# Antibody Fv variants against a Peptoniphilus HNH domain-containing protein

The target was an HNH domain-containing protein from Peptoniphilus.

Target sequence: MKERAECEICGRYDYLEEHHLIPGIANRKLSDKYKLRINVCRACHNKIHNEKELMNWSKKRGQKLFERKHSREEFIKVFGMSYL

Starting Fv: VH: QVQLVESGGGVVRPGRSLRLSCAASGFPISSRDMNWVRQAPGKGLEWVAYIDKEGDVKYYRDSVKGRFTISRDDSKNTLYLQMNSLRTEDTAVYYCAREQLLLGSSPNIADQLLVWGLGTTVTVSS VL: DIVMTQSPLSLSVTPGEPASISCRSSQSLVDDDGLNYVDWYLQKPGHSPQLLIYLASDRFSGVPDRFSGSGSGTEYTLKISRVEAEDVGVYYCMQSVEEPLTFGQGTKLEIK

Predicted structure:
């Protein structure tokens, strides 16, 4: 059950959705495993999926979060490529 | 309104301990990455410690590593800095600061230290 | 650690005149994502720091147009096009490309 909270991107207090920073069917489970997620309002979530530059940012952000605990080499093994 | 209020500062002798508290309001403390930053009298800002929103990753500046512990209590919506084996060079105003994701003028979003507390003063002297 | 060196350390400016503060880093602040991880803060007398500029050149919401940031690599500049009385305080650059986060020494701005 989602509660209203501050959107991680725009700061609006709203119901939030969980955005998987590295999307795709196979990558969604990996994003959950490595906690590559942000909580955003529906408007920001739609922007990320509809704007190529924001989707590119999302993937780079996911990799940067992963690399706080893991190497670049590990990222490539898990996700198949590097976005950075 | 988003707010951070530090407490727990005081005057102590070298070798003693203090625990600083940072009470958050207007947001869950577990929803954002948090930092401690200090400022010695008449000096500049110095980053001290970091905890991520998941609570899994913690970083410390080298000079406090092994002596200071960052933690939080989500039920009290409070961030802590446990400071052991205090030294005179730890004398400073301590701020907690919340990271916030900001969308830049190009579509680049990065974390910034956007919300700062009021600060609490720690004095370590004999 | 990345060393951030500000100059000048002190400025005395006539109201309405421009001011410029530079920040030099001991290594590049451009990360793998191509972004410049430099933020500028103002600490007014008796207050905690407040964000002015992030990612080298992006103005935070509510910050007046007279503030601008520029730079890349190891050299960054904060400019105030027309200094006003409320601009007094200490300005800090900060890098966030790697831990530990490090600040410049600060530049104190005063009105002449």

All structures and outcomes described here were predicted rather than measured, and real binding may differ.

## Design 1: V to I at L:97

Replacement of V with I at position L:97 scored below the starting design (H: and L: mark the binder's heavy and light chains, target residues are unprefixed, and each chain is numbered sequentially). L:V97, in CDR-L3, had made no consistent target contact, and the variant could not be placed reliably, leaving the decline unexplained. The start remained the working design.

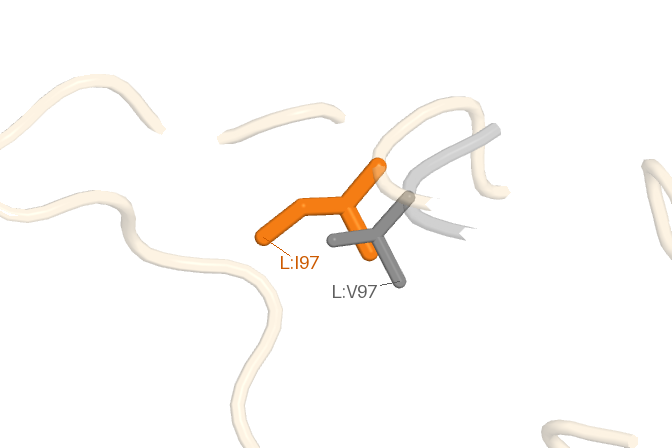
V to I at position L:97, overlaid on the earlier pose, with the old side chain gray and the new orange; target residues, elsewhere blue, were too distant to draw. Each close-up shows one of several predicted models, with close polar atoms joined by dashes; the text counts only contacts that most of the models share.

## Design 2: E to Y at H:54, I to V at H:109

Changing E to Y at position H:54 and I to V at position H:109 made binding far less likely, by the model. H:E54 had rested against target K35, while H:I109 lay against I9 and W57, its backbone hydrogen-bonded to the latter. The variant's pose was uncertain, and neither replacement could be blamed alone.

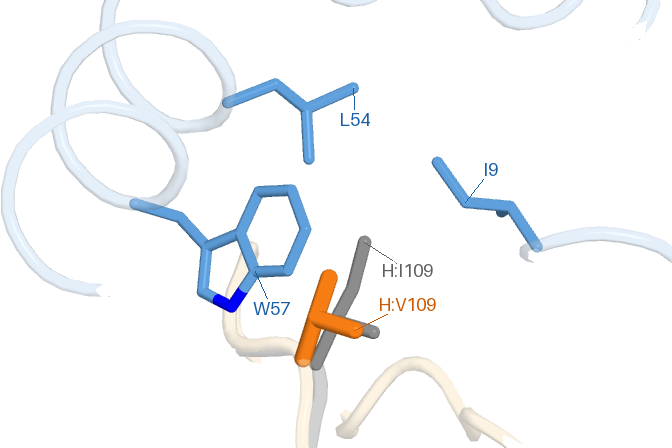
I to V at position H:109, overlaid on the earlier pose beside target I9, L54 and W57.

## Design 3: E to Q at H:54, D to Y at L:31

The design with E to Q at position H:54 and D to Y at position L:31 scored far below the working design. Both acids had met target lysines, H:E54 touching K35 and L:D31 forming a salt bridge with K64. Losing these complementary charges may have mattered, although no dependable pose emerged.

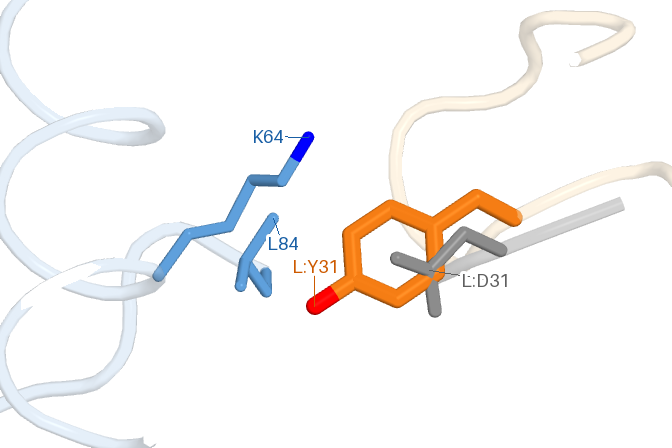
D to Y at position L:31, with target K64 and L84.

## Design 4: E to D at L:99

Changing E to D at position L:99 scored about level with the working design and was not retained. Neither acid engaged the target consistently from this CDR-L3 position. Elsewhere, H:P107 lost contact with target L54.

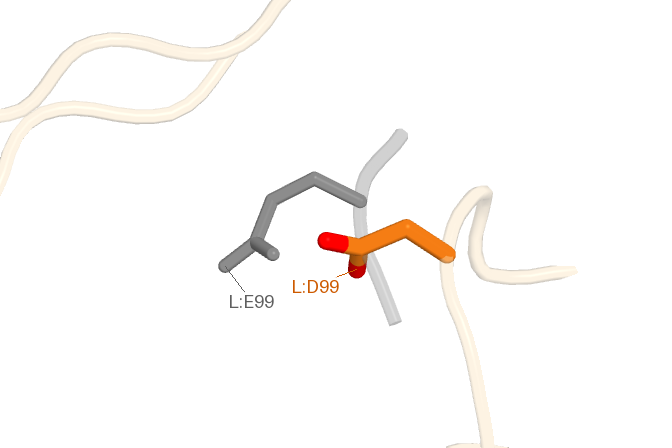
E to D at position L:99, with no target residue near enough to draw.

## Design 5: P to L at H:107, Q to V at H:112

With P to L at position H:107 and Q to V at position H:112, the Fv was more likely to bind, by the model, and became the working design. The leucine kept proline's contacts with target E53 and L54 and added E51, while H:L103 reached L54. The light chain lost a salt bridge to R72 and a hydrogen bond to K64. Position H:112 had no consistent contact before or after, but either replacement could have been responsible.

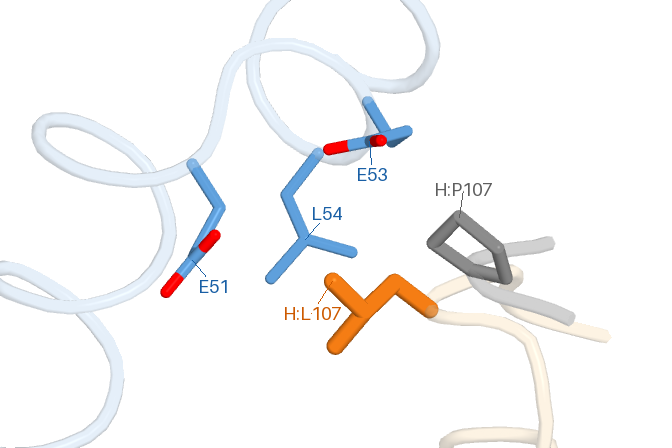
P to L at position H:107, with target E51, E53 and L54.

## Design 6: L to W at H:101

Changing L to W at position H:101 scored below the working design. Tryptophan kept this CDR-H3 leucine's contacts with target E8, I9 and W57 and added I38 and R61. However, H:K53 lost its hydrogen bond to the R37 backbone, and H:E54 and H:L107 lost packing, suggesting that the bulky ring disturbed the surrounding fit.

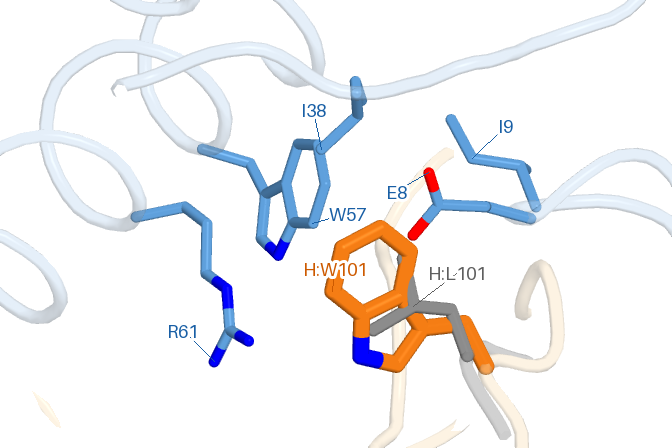
L to W at position H:101, with target E8, I9, I38, W57 and R61.

## Design 7: R to K at H:32, I to L at H:109

Together, R to K at position H:32 and I to L at position H:109 scored far below the working design. H:R32 had paired with target E6 and hydrogen-bonded to the C7 and E8 backbone, a network lysine would probably struggle to reproduce. H:I109 had fitted against I9, L54 and W57, where altered branching might also matter. The variant's own placement was unreliable.

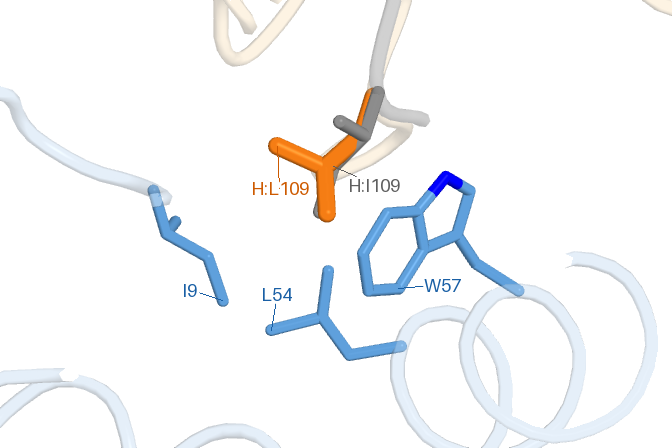
I to L at position H:109, with target I9, L54 and W57.

## Design 8: E to D at L:99

Applied to design 5, E to D at position L:99 scored above it and was carried forward. Whereas glutamate had lacked a stable partner, aspartate lay against target R68 and formed a salt bridge. H:D33 switched from R68 to R61, so both helical arginines were paired. The contrast with design 4 suggested that the benefit depended on the surrounding sequence.

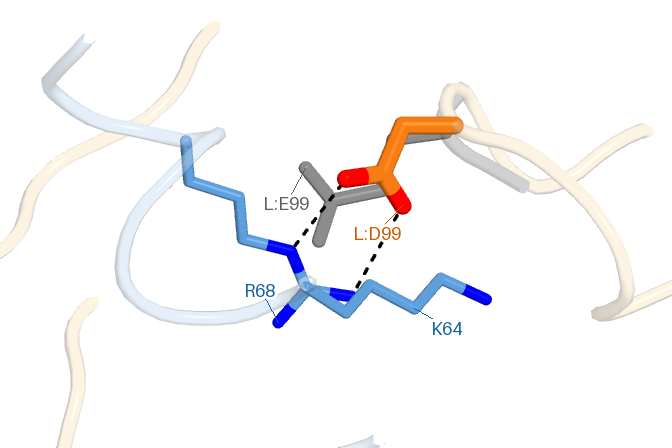
E to D at position L:99 beside target K64 and R68, with the old binder overlaid on the new pose.

## Design 9: L to P at H:107

Reverting L to P at position H:107 made binding more likely, by the model, and was retained. Leucine had by then contacted only target E51, whereas proline grazed E51, E53 and L54. H:L101 gained contact with R61, and the H:D56 backbone bonded to K69. Proline may have helped by constraining CDR-H3, which hinted that design 5 owed its gain to H:V112.

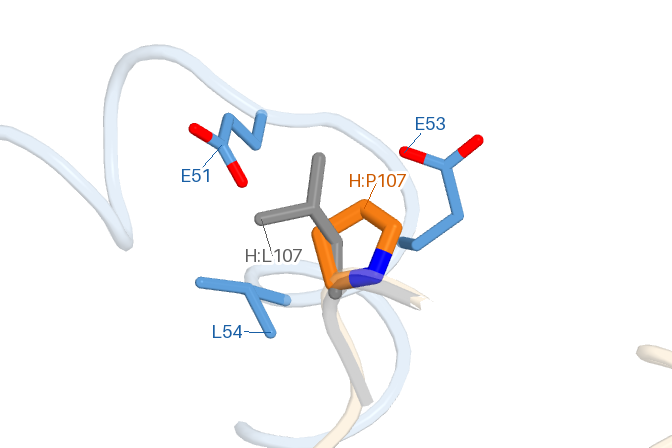
L to P at position H:107, with target E51, E53 and L54.

## Design 10: E to D at H:54, P to L at L:100

Combining E to D at position H:54 with P to L at position L:100 scored below the working design. Aspartate still touched target K35 but lacked glutamate's salt bridge to R37, plausibly because it was shorter. Neither residue at L:100 contacted the target consistently, although removing proline could have altered CDR-L3.

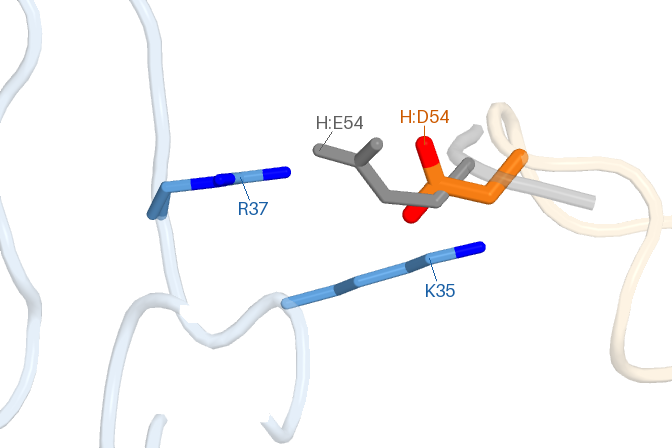
E to D at position H:54, with target K35 and R37.

## Design 11: D to M at H:52, Y to Q at H:59

The Fv carrying D to M at position H:52 and Y to Q at position H:59 was less likely to bind, by the model. Methionine added target K35 to the existing L65 contact, and glutamine settled against R68, which tyrosine had only brushed. Neighboring H:E54 and H:D56 lost their packing against K35, however, perhaps outweighing those additions.

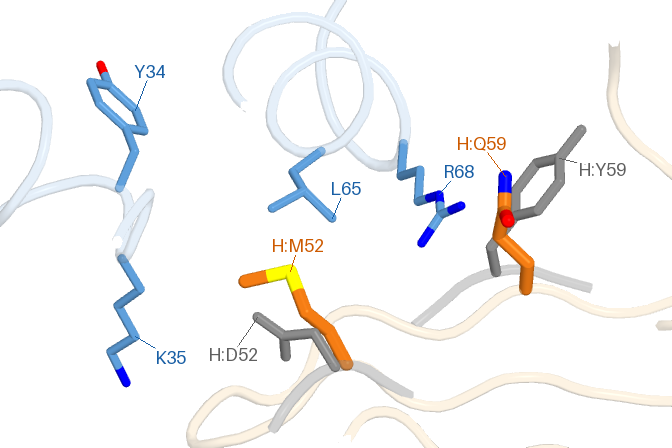
D to M at position H:52 and Y to Q at position H:59, with target Y34, K35, L65 and R68.

## Design 12: I to T at H:109, V to L at L:97

Changing I to T at position H:109 and V to L at position L:97 scored far below the working design. The pose shifted, and threonine kept target W57 but lost I9 and L54, consistent with a small polar residue suiting this hydrophobic patch poorly. The L:L97 backbone bonded to K64, which valine had only grazed. The two effects could not be separated.

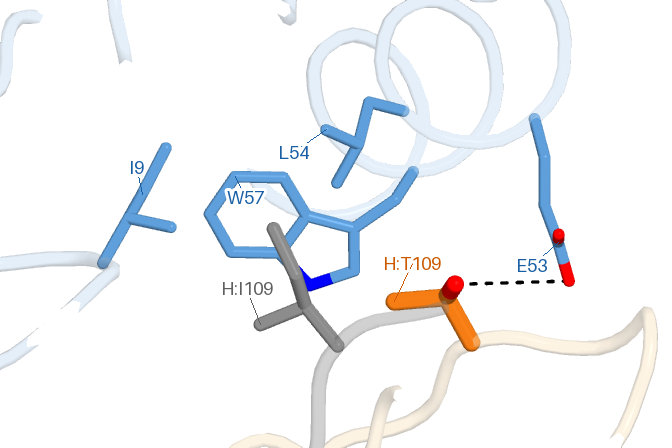
I to T at position H:109, with target I9, E53, L54 and W57.

## Design 13: P to K at H:107, I to Y at H:109

By the model, P to K at position H:107 with I to Y at position H:109 made binding far less likely. Lysine leaned on target E53 in place of proline's light contacts. Tyrosine retained L54 and W57, reached E53 and hydrogen-bonded to E51, but lost I9. Poorer hydrophobic fit or a looser loop might have contributed.

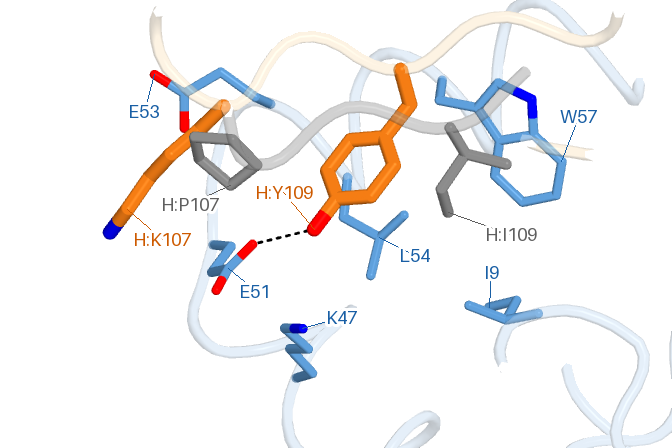
P to K at position H:107 and I to Y at position H:109, with target I9, E51, E53, L54 and W57.

## Design 14: D to W at H:33, D to M at H:52

The pair D to W at position H:33 and D to M at position H:52 scored far below the working design. H:D33 had formed a salt bridge with target R61, and H:D52 had touched L65. No trustworthy pose resulted, but bulkier neutral residues probably suited this basic helix less well.

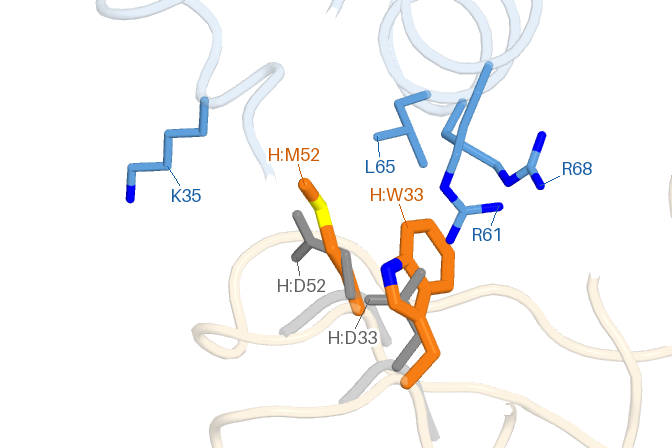
D to W at position H:33 and D to M at position H:52, with target K35, R61, L65 and R68.

## Design 15: G to N at H:104, V to I at L:97

With G to N at position H:104 and V to I at position L:97, the Fv scored above the working design and succeeded it. Position H:104 still lacked a consistent partner, L:97 still only skimmed target K64, and H:L101 lost contact with R61. The contacts therefore did not explain the gain. The isoleucine alone had been unfavorable in design 1, though in a different background.

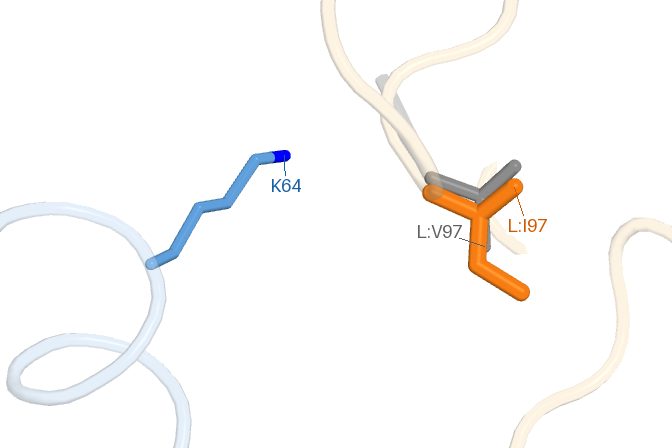
V to I at position L:97, with target K64.

## Design 16: V to Y at H:57

Changing V to Y at position H:57 made binding less likely, by the model. Valine had nestled against target L65, R68 and K69, whereas tyrosine lost L65. The salt bridges from H:D33 to R61 and H:E54 to R37 also disappeared, suggesting that the larger ring was poorly accommodated.

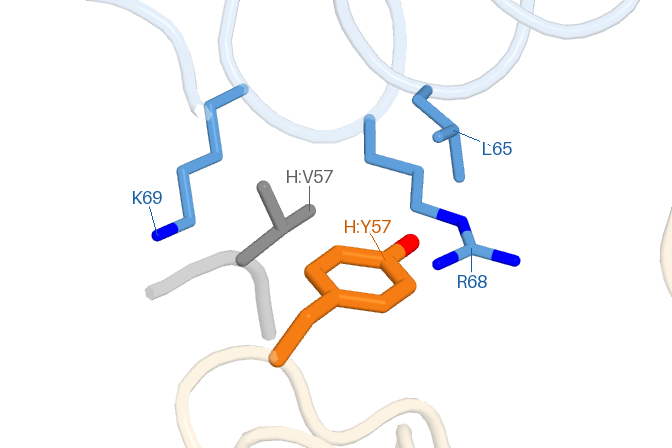
V to Y at position H:57, with target L65, R68 and K69.

## Design 17: D to Q at L:31

The design with D to Q at position L:31 scored about the same as the working design and was not adopted. A hydrogen bond to target K60 replaced aspartate's salt bridge, and L:D33 also lost its bridge to that lysine. A neutral polar contact apparently sufficed here.

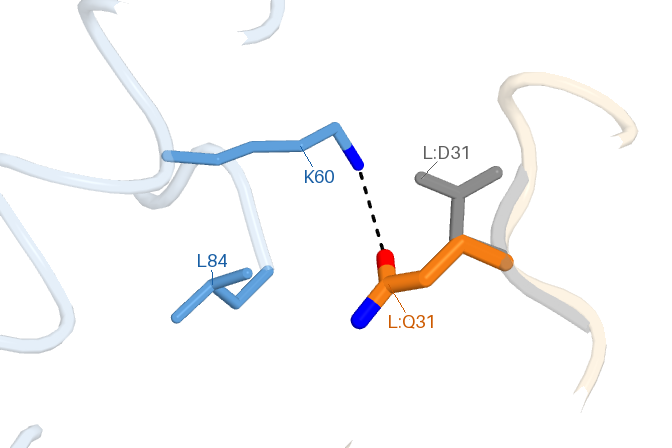
D to Q at position L:31, with target K60 and L84.

## The final design and the target's preferences

Design 15 was the best overall, scoring far above the start with a confidently predicted interface. It carried G to N at position H:104, Q to V at position H:112, V to I at position L:97 and E to D at position L:99.

Final Fv: VH: QVQLVESGGGVVRPGRSLRLSCAASGFPISSRDMNWVRQAPGKGLEWVAYIDKEGDVKYYRDSVKGRFTISRDDSKNTLYLQMNSLRTEDTAVYYCAREQLLLNSSPNIADVLLVWGLGTTVTVSS VL: DIVMTQSPLSLSVTPGEPASISCRSSQSLVDDDGLNYVDWYLQKPGHSPQLLIYLASDRFSGVPDRFSGSGSGTEYTLKISRVEAEDVGVYYCMQSIEDPLTFGQGTKLEIK

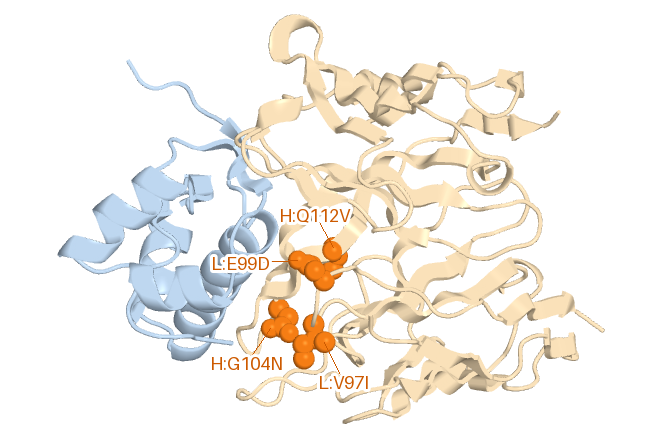
The final complex, with the target pale blue, the binder pale orange and side chains differing from the start as orange spheres.

The predictions favored aliphatic CDR-H3 side chains, H:L101, H:L103 and H:I109, over the target's I9, L54 and W57 patch, with proline at H:107. Complementary charges surrounded this core. H:R32 and H:R98 met target E6 and H:K53 met E8, while H:D33 and H:D111 paired with R61, H:E54 with R37, H:D56 with K69 and L:D99 with R68. CDR-L1 acids faced K60, although glutamine was tolerated at L:31, and compact H:V57 suited the surface around L65.

The predictions disfavored large aromatic residues at H:57 and H:101. Every design altering H:R32, H:D33, H:D52, H:E54 or H:I109 also scored lower, even with conservative replacements. Those changes always came in pairs, so the evidence favored preserving these residues without establishing the cost of each.